# Editing a minibinder against a FeoA-like protein

The target was a bacterial ferrous iron transporter FeoA-like domain-containing protein.

Target sequence: MQAINLTDLKHGKDAQILEISKTLPGVQEKLIAMGILPGKTISLLHSFPSYVFQIGHSRFAVDHEIASAISIKMLEI

Starting binder: GPEEEAFILDVILEQDPDDPNILIVIFILKGGEEETLPINLKDEDFDPATARIVREPGFLTVEAKDKNGEIVPIFTLIFNVSELLLN

This is the structural model for those sequences.
């Protein structure tokens, strides 16, 4: 599922997190600590200046590099 | 690109002068540029007057009190490396 990650998500669309890549040292642990986990539904709010997304009531901002490590599946609704 | 986003030096919070329910997160970038992110707190029942920044290695979190008086994170900036020089 390397073909689609958070950088591919369109503004205002929902996706489900499939996996978090381990290619960036320490990043997976940070995302897990914040509840950014496989199975969570995310909505992209903004892509500039950073990728801002929402899970439930929480908003997160990550740079392009971290966003690329978040593998997603688009939700059609 | 990534170099511009990777060089956030600091973050400042301000209330929007025209709407006290809007909290403006201001990113201070290397080179002196600023980027802004407005967050509307009205529909989420947070108290903007309680907003504060909590800094940890690799995280910058904006917290505020919700309608129950609990301090909860409303926005978290996650950094890959030492991109921010936060004290």
């Amino acid at each position: 599922m390397q073909a689609i990650n958070l950088t591919d998500l369109k503004h205002g669309k929902d996706a489900q997190i499939l996996e978090i890549s381990k290619t960036l040292p320490g990043v997976q642990e940070k995302l897990i600590a914040m509840g950014i986990l496989p199975g969570k539904t995310i909505s992209l709010l903004h892509s500039f200046p950073s990728y801002v997304f929402q899970i439930g009531h929480s908003r997160f901002a990550v740079d392009h590099e971290i966003a690329s490590a978040i593998s997603i599946k688009m939700l059609e609704i | 690109g990534p170099e511009e986003e990777a060089f956030i030096l600091d973050v400042i919070l301000e209330q929007d002068p025209d709407d006290p329910n809007i909290l403006i997160v201001i990113f201070i970038l290397k080179g002196g540029e600023e980027e802004t992110l407005p967050i509307n707190l009205k529909d989420e029942d947070f108290d903007p007057a309680t907003a504060r920044i909590v800094r940890e290695p690799g995280f910058l979190t904006v917290e505020a009190k919700d309608k129950n008086g609990e301090i909860v994170p409303i926005f978290t900036l996650i950094f890959n490396v030492s991109e921010l020089l936060l004290n």

All structures and binding effects described here were computed, not measured.

## Round 1: F to S at position 75, E to D at position 83

With S75 and D83 in place, the binder was predicted to fall far short of the starting design. Binder F75 had rested against target R59 and A61, while binder E83 sat near the like-charged target D63 and E65. The variant could not be placed reliably. Serine removed an aromatic surface and aspartate kept the negative charge, but their effects were not separated.

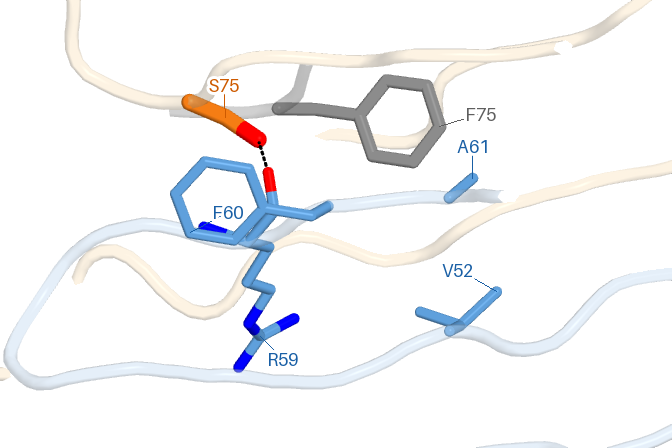
F to S at position 75 near target R59 and A61, with the old side chain gray, the new one orange and target residues blue. Dashes in these pictures mark polar contacts in a single prediction; the text goes by what most predictions agree on, which may be fewer bonds.

## Round 2: F to W at position 75, F to E at position 79

In the model, W75 and E79 made the binder much less sticky toward the target. No dependable pose emerged. Tryptophan may have been too bulky beside target R59 and A61, while glutamate added charge to a binder loop whose backbone had hydrogen-bonded to target K30.

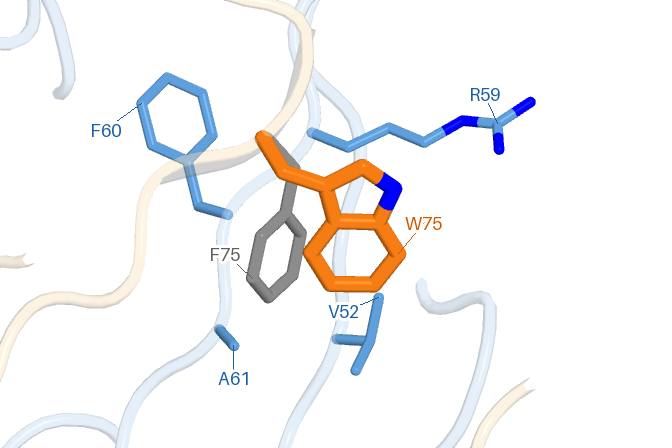
F to W at position 75, beside target V52, R59, F60 and A61.

## Round 3: F to Y at position 59, I to F at position 78

Predicted binding with Y59 and F78 worsened. Both original side chains had touched target K30 and M34, and binder I78 also reached target L31 and V62. Enlarging both may have crowded this largely nonpolar patch, though the new pose was uncertain.

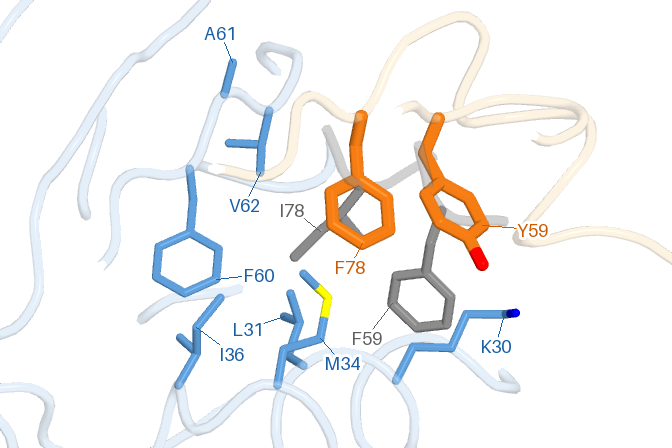
I to F at position 78 and F to Y at position 59, near target K30, L31 and M34.

## Round 4: G to Q at position 58, T to L at position 76, N to L at position 80

The prediction flagged Q58, L76 and L80 as probably looser than the best design so far. Binder T76 had lain against target M34 and F60, its backbone paired with target R59 and A61, whereas binder G58 and N80 only grazed the surface. Without a trustworthy pose, the cause remained unclear.

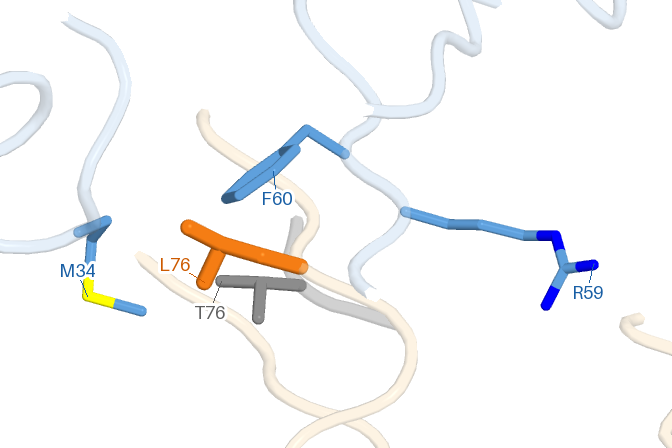
T to L at position 76, with target M34, R59 and F60.

## Round 5: L to I at position 37, T to I at position 76, N to S at position 80

The I37, I76 and S80 variant and the best design so far were predicted to bind about equally. Binder I37 still touched target H46 and V52, and binder I76 preserved the packing and backbone bonds of threonine. Binder S80 added hydrogen bonds to target D63 and E65, yet no net gain followed.

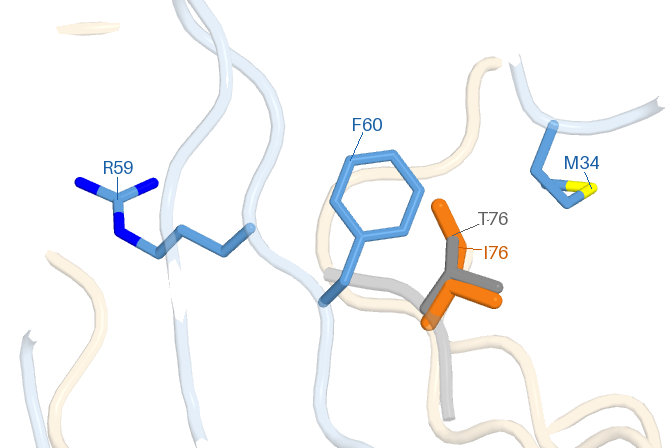
T to I at position 76, with target M34, R59 and F60.

## Round 6: F to Q at position 59, N to S at position 80

Against the best design so far, the Q59 and S80 variant roughly tied on predicted affinity. Binder Q59 kept contact with target M34 but lost K30, while binder S80 again bonded to target D63 and E65. The changes may have cancelled, or each may have mattered little.

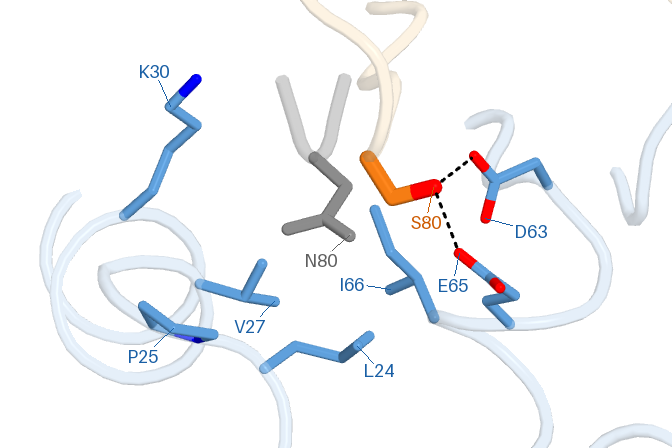
N to S at position 80, near target D63, E65 and I66.

## Round 7: E to D at position 5, F to Q at position 59, N to S at position 80

With D5, Q59 and S80 in place, the binder was expected to roughly match the best design so far. The shorter binder D5 lost glutamate's hydrogen bond to the backbone of target H64. Since only this edit differed from round 6, that bond appeared dispensable here.

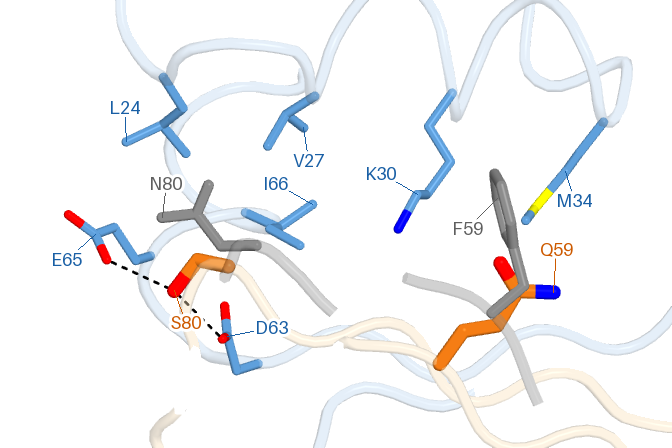
N to S at position 80 and F to Q at position 59, with target M34, D63 and E65.

## Round 8: T to I at position 76, I to N at position 78, F to Y at position 79

Together, I76, N78 and Y79 left the modelled binder far less sticky. Its placement was unresolved. Binder I76 had been tolerated in round 5, so a polar asparagine facing target L31, M34 and V62 was a likelier cause, although the tyrosine could not be excluded.

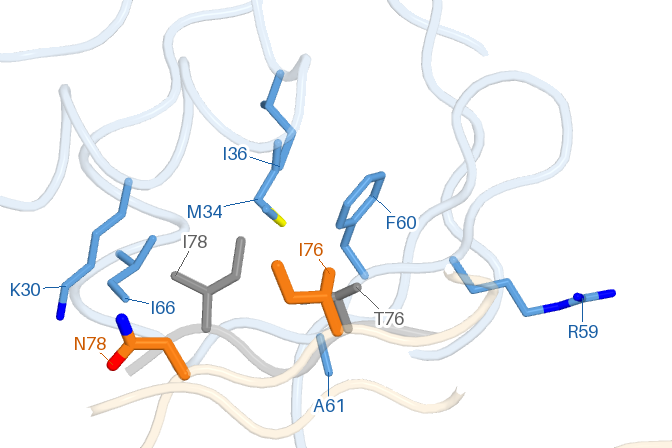
I to N at position 78 and T to I at position 76, laid onto the earlier pose near target M34, F60 and I66.

## Round 9: E to D at position 44, I to V at position 78, S to E at position 82

Computed binding with D44, V78 and E82 weakened. No reliable pose was found, but shortening binder E44 could have strained its salt bridge to target R59, and valine offered less nonpolar surface than binder I78. Binder S82 had made no lasting contact.

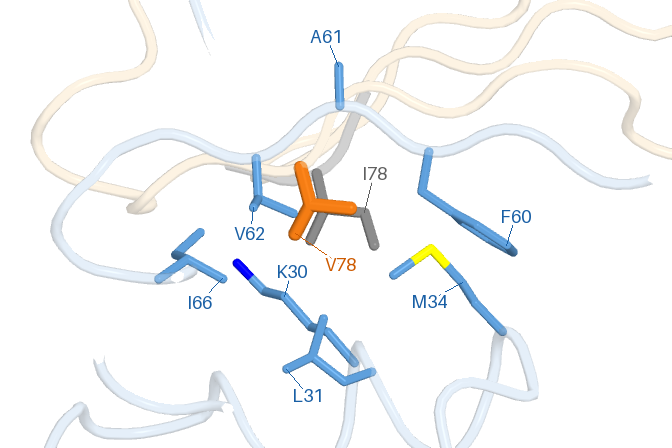
I to V at position 78, among target L31, M34 and V62.

## Round 10: L to W at position 37, I to F at position 39, E to H at position 83

The W37, F39 and H83 variant was flagged in the prediction as probably looser. Binder L37 had touched target H46 and V52, and binder I39 target R59. Large rings may have fitted poorly there, outweighing any relief from removing the charge of binder E83, but the pose was too uncertain to tell.

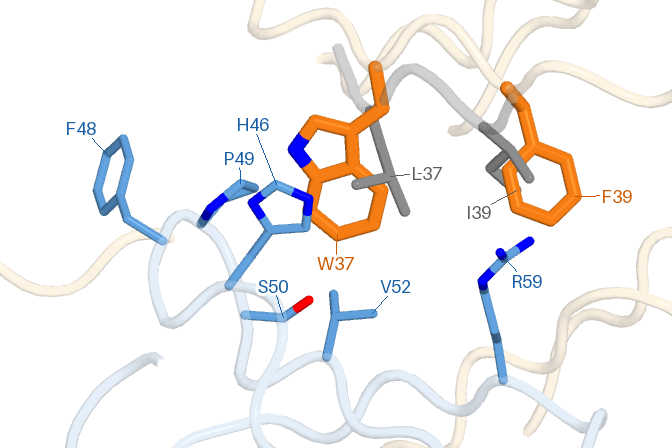
L to W at position 37 and I to F at position 39, near target H46, V52 and R59.

## Round 11: E to M at position 35, F to G at position 75

Compared with the best design so far, the M35 and G75 variant was predicted to bind much more weakly. It had no settled pose. Binder E35 had leaned on target F48 and P49. Glycine removed the ring of binder F75 and may have loosened its strand, echoing round 1 without isolating the cause.

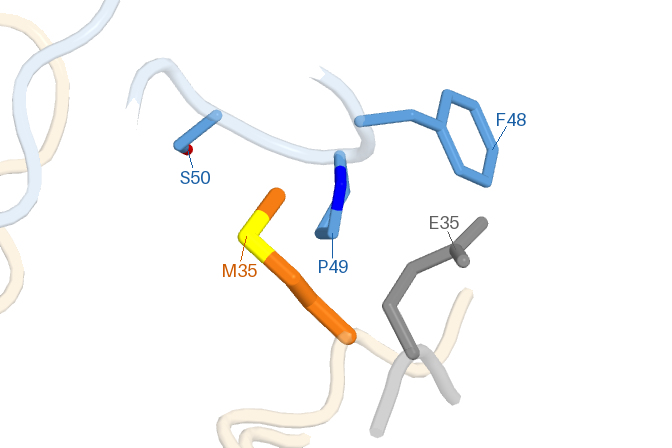
E to M at position 35, laid onto the earlier pose beside target F48, P49 and S50.

## Round 12: T to D at position 76, L to W at position 77

Against the best design so far, the D76 and W77 variant lost on predicted affinity. Its geometry was unreliable. A charge beside the nonpolar target M34 and F60, or a bulky ring where binder L77 had met target A61, could have disturbed the strand pairing.

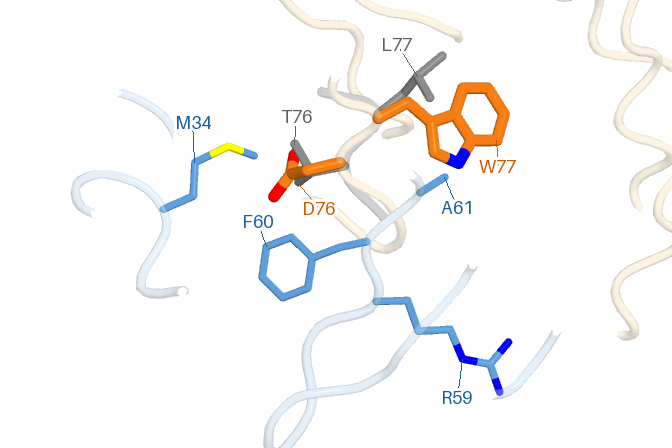
T to D at position 76 and L to W at position 77, with target M34, F60 and A61.

## Round 13: N to R at position 40, I to V at position 78

With R40 and V78 in place, the binder was predicted to underperform the best design so far. No convincing pose formed. Binder N40 had lacked a steady contact, so reduced packing by valine was a plausible cause, as in round 9, although arginine may have contributed.

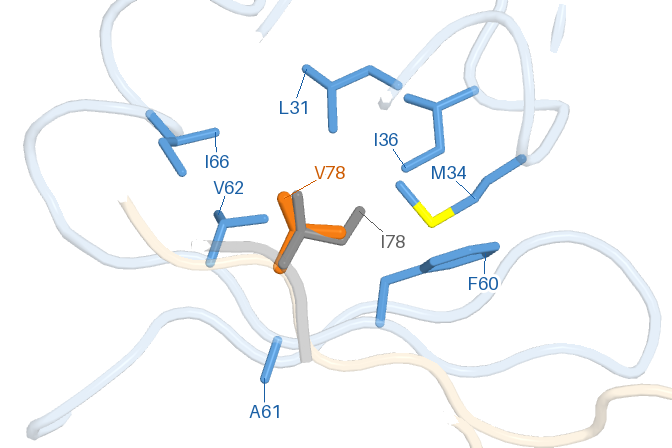
I to V at position 78, near target L31, M34, V62 and I66.

## Round 14: E to G at position 35, E to M at position 44, F to Y at position 59

In the model, G35, M44 and Y59 made the binder less sticky. The pose was undetermined, but glycine lacked the side chain that had met target F48 and P49, and methionine could not form a salt bridge with target R59. The starting design remained the best design so far.

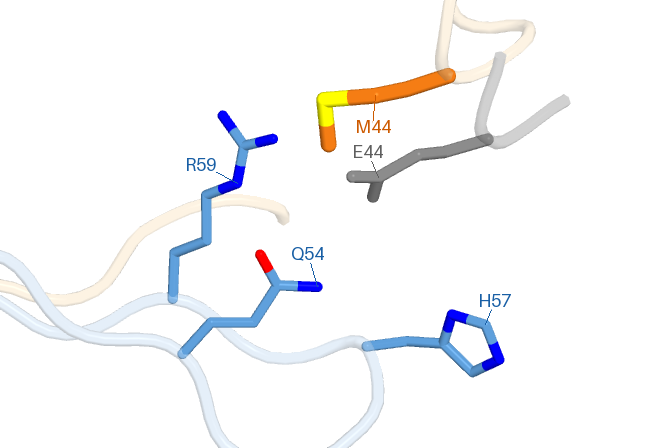
E to M at position 44, with target Q54, H57 and R59.

## Round 15: P to E at position 38, F to Q at position 59, T to I at position 76

Predicted binding with E38, Q59 and I76 improved greatly, and all three edits were carried forward. Binder I76 kept the backbone bonds to target R59 and A61 and offered a wholly nonpolar side chain to target M34 and F60. Binder Q59 only brushed target M34, and binder E38, like the proline, made no steady contact.

The pose shifted. Binder F27 reached target S50, binder I39 moved from target R59 to V52, and binder N40 gained a backbone hydrogen bond to target R59. Binder L37 left target V52, and binder E44 lost its salt bridge. Proline suits strands poorly, so replacing it may have allowed this rearrangement. The other two edits had appeared in ties, but alongside binder S80, so no single edit could be credited.

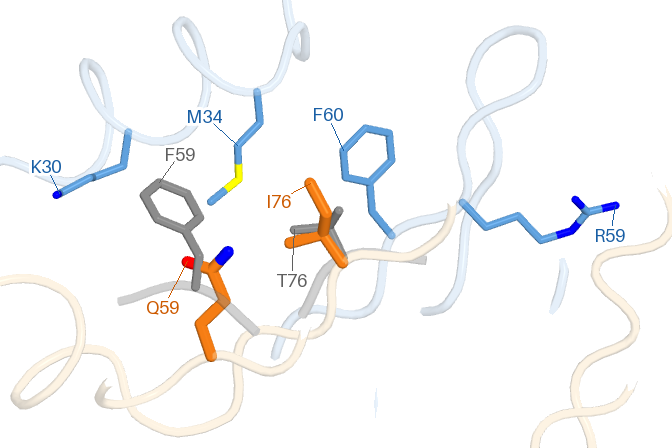
T to I at position 76 and F to Q at position 59, with target K30, M34, R59 and F60.

## Round 16: E to K at position 14, N to S at position 80

The prediction flagged K14 and S80 as probably far looser than the new best design so far. Binder position 14 had no steady contact before or after. Binder S80 bonded to target D63 and E65, but the pose moved, and binder E5, F27 and I39 lost their packing against target H64, S50 and V52, respectively. Those losses may have outweighed the new bonds.

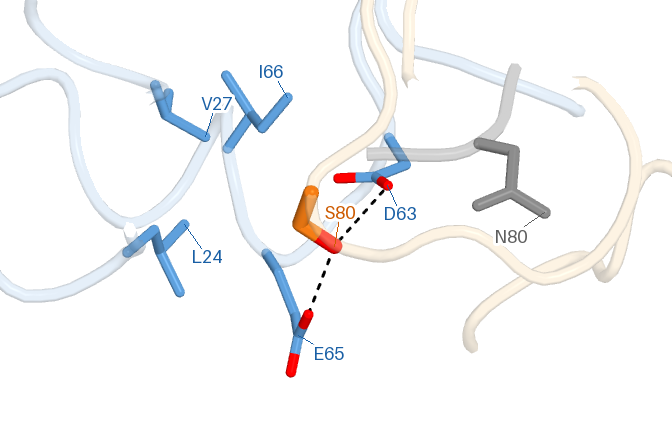
N to S at position 80 near target D63, E65 and I66, with the old binder laid onto the new pose.

## Round 17: L to F at position 41, F to V at position 79, N to S at position 80

Set beside the best design so far, the F41, V79 and S80 variant was predicted to bind more weakly. Binder F41 settled against target R59, binder V79 met target D63, and binder S80 repeated its hydrogen bonds. The cost may have arisen elsewhere: binder F27 and I39 again left target S50 and V52, and binder D43 lost a hydrogen bond to target H57.

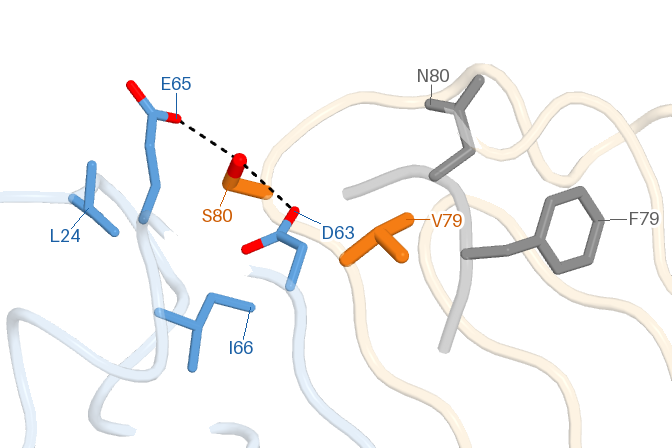
N to S at position 80 and F to V at position 79 near target D63 and E65, with the old binder laid onto the new pose.

## Round 18: L to F at position 41, N to S at position 80

Against the best design so far, the F41 and S80 variant lost heavily on predicted affinity. Both residues made much the same contacts as in round 17, but the pose shifted, restoring the salt bridge from binder E44 to target R59 while shedding the packing lost in round 16. Binder V79, the only difference from round 17, had apparently softened that loss.

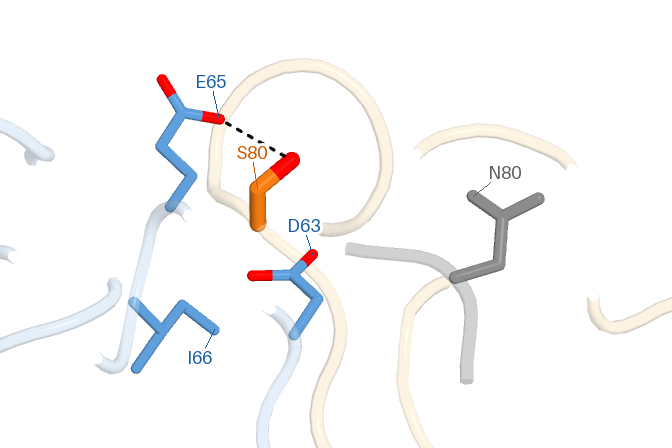
N to S at position 80 beside target D63, E65 and I66, with the old binder laid onto the new pose.

## Round 19: I to V at position 8, L to I at position 37

With V8 and I37 in place, the binder was predicted to outperform the best design so far, and both edits were kept. Binder V8 only skimmed target P49, where isoleucine had packed, and binder I37 retained contact with target H46. Binder E38 and K42 gained backbone hydrogen bonds to target H46 and R59, respectively, and binder F75 reached target F60. The smaller valine, the strand-favoring isoleucine or both may have let the surfaces settle together.

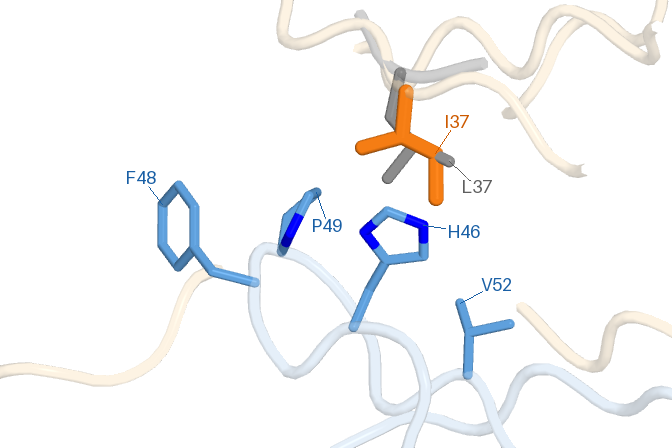
L to I at position 37, with target H46, F48, P49 and V52.

## The final design and what the predictions favored

The round 19 design, which also carried the round 15 edits, was the best overall and was predicted to bind far better than the start.

Final binder: GPEEEAFVLDVILEQDPDDPNILIVIFILKGGEEETIEINLKDEDFDPATARIVREPGQLTVEAKDKNGEIVPIFILIFNVSELLLN

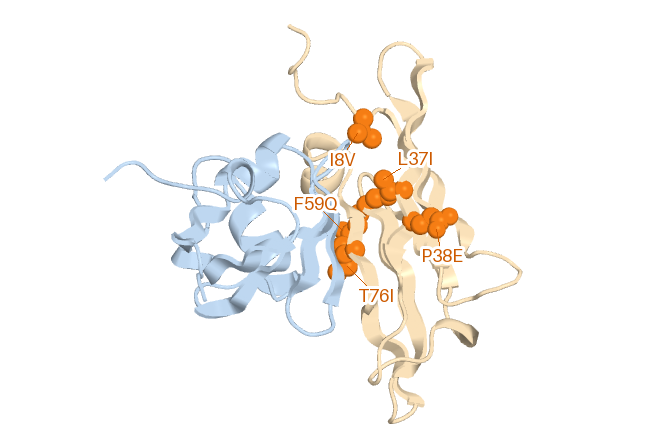
The final complex, with the target pale blue, the binder pale orange and side chains differing from the start as orange spheres.

The predictions favored a binder strand at positions 74 to 78, paired through its backbone with target R59 and A61 and carrying nonpolar side chains: phenylalanine at 75, leucine at 77, and isoleucines at 76 and 78 facing target M34. Around it, binder F27 and L29 covered target P49, and the aliphatic binder I37 and I39 met target H46 and V52. The acidic binder D43 and D45 engaged target H57, with D43 also forming a salt bridge to target R59.

The predictions disfavored every variant that replaced binder F75 or I78, and those with bulky rings at binder positions 37, 39 or 77 or a charge at 76, although none of these edits was tried alone. Extra hydrogen bonds were not enough: binder S80 repeatedly made them, yet appeared only in predicted ties and losses.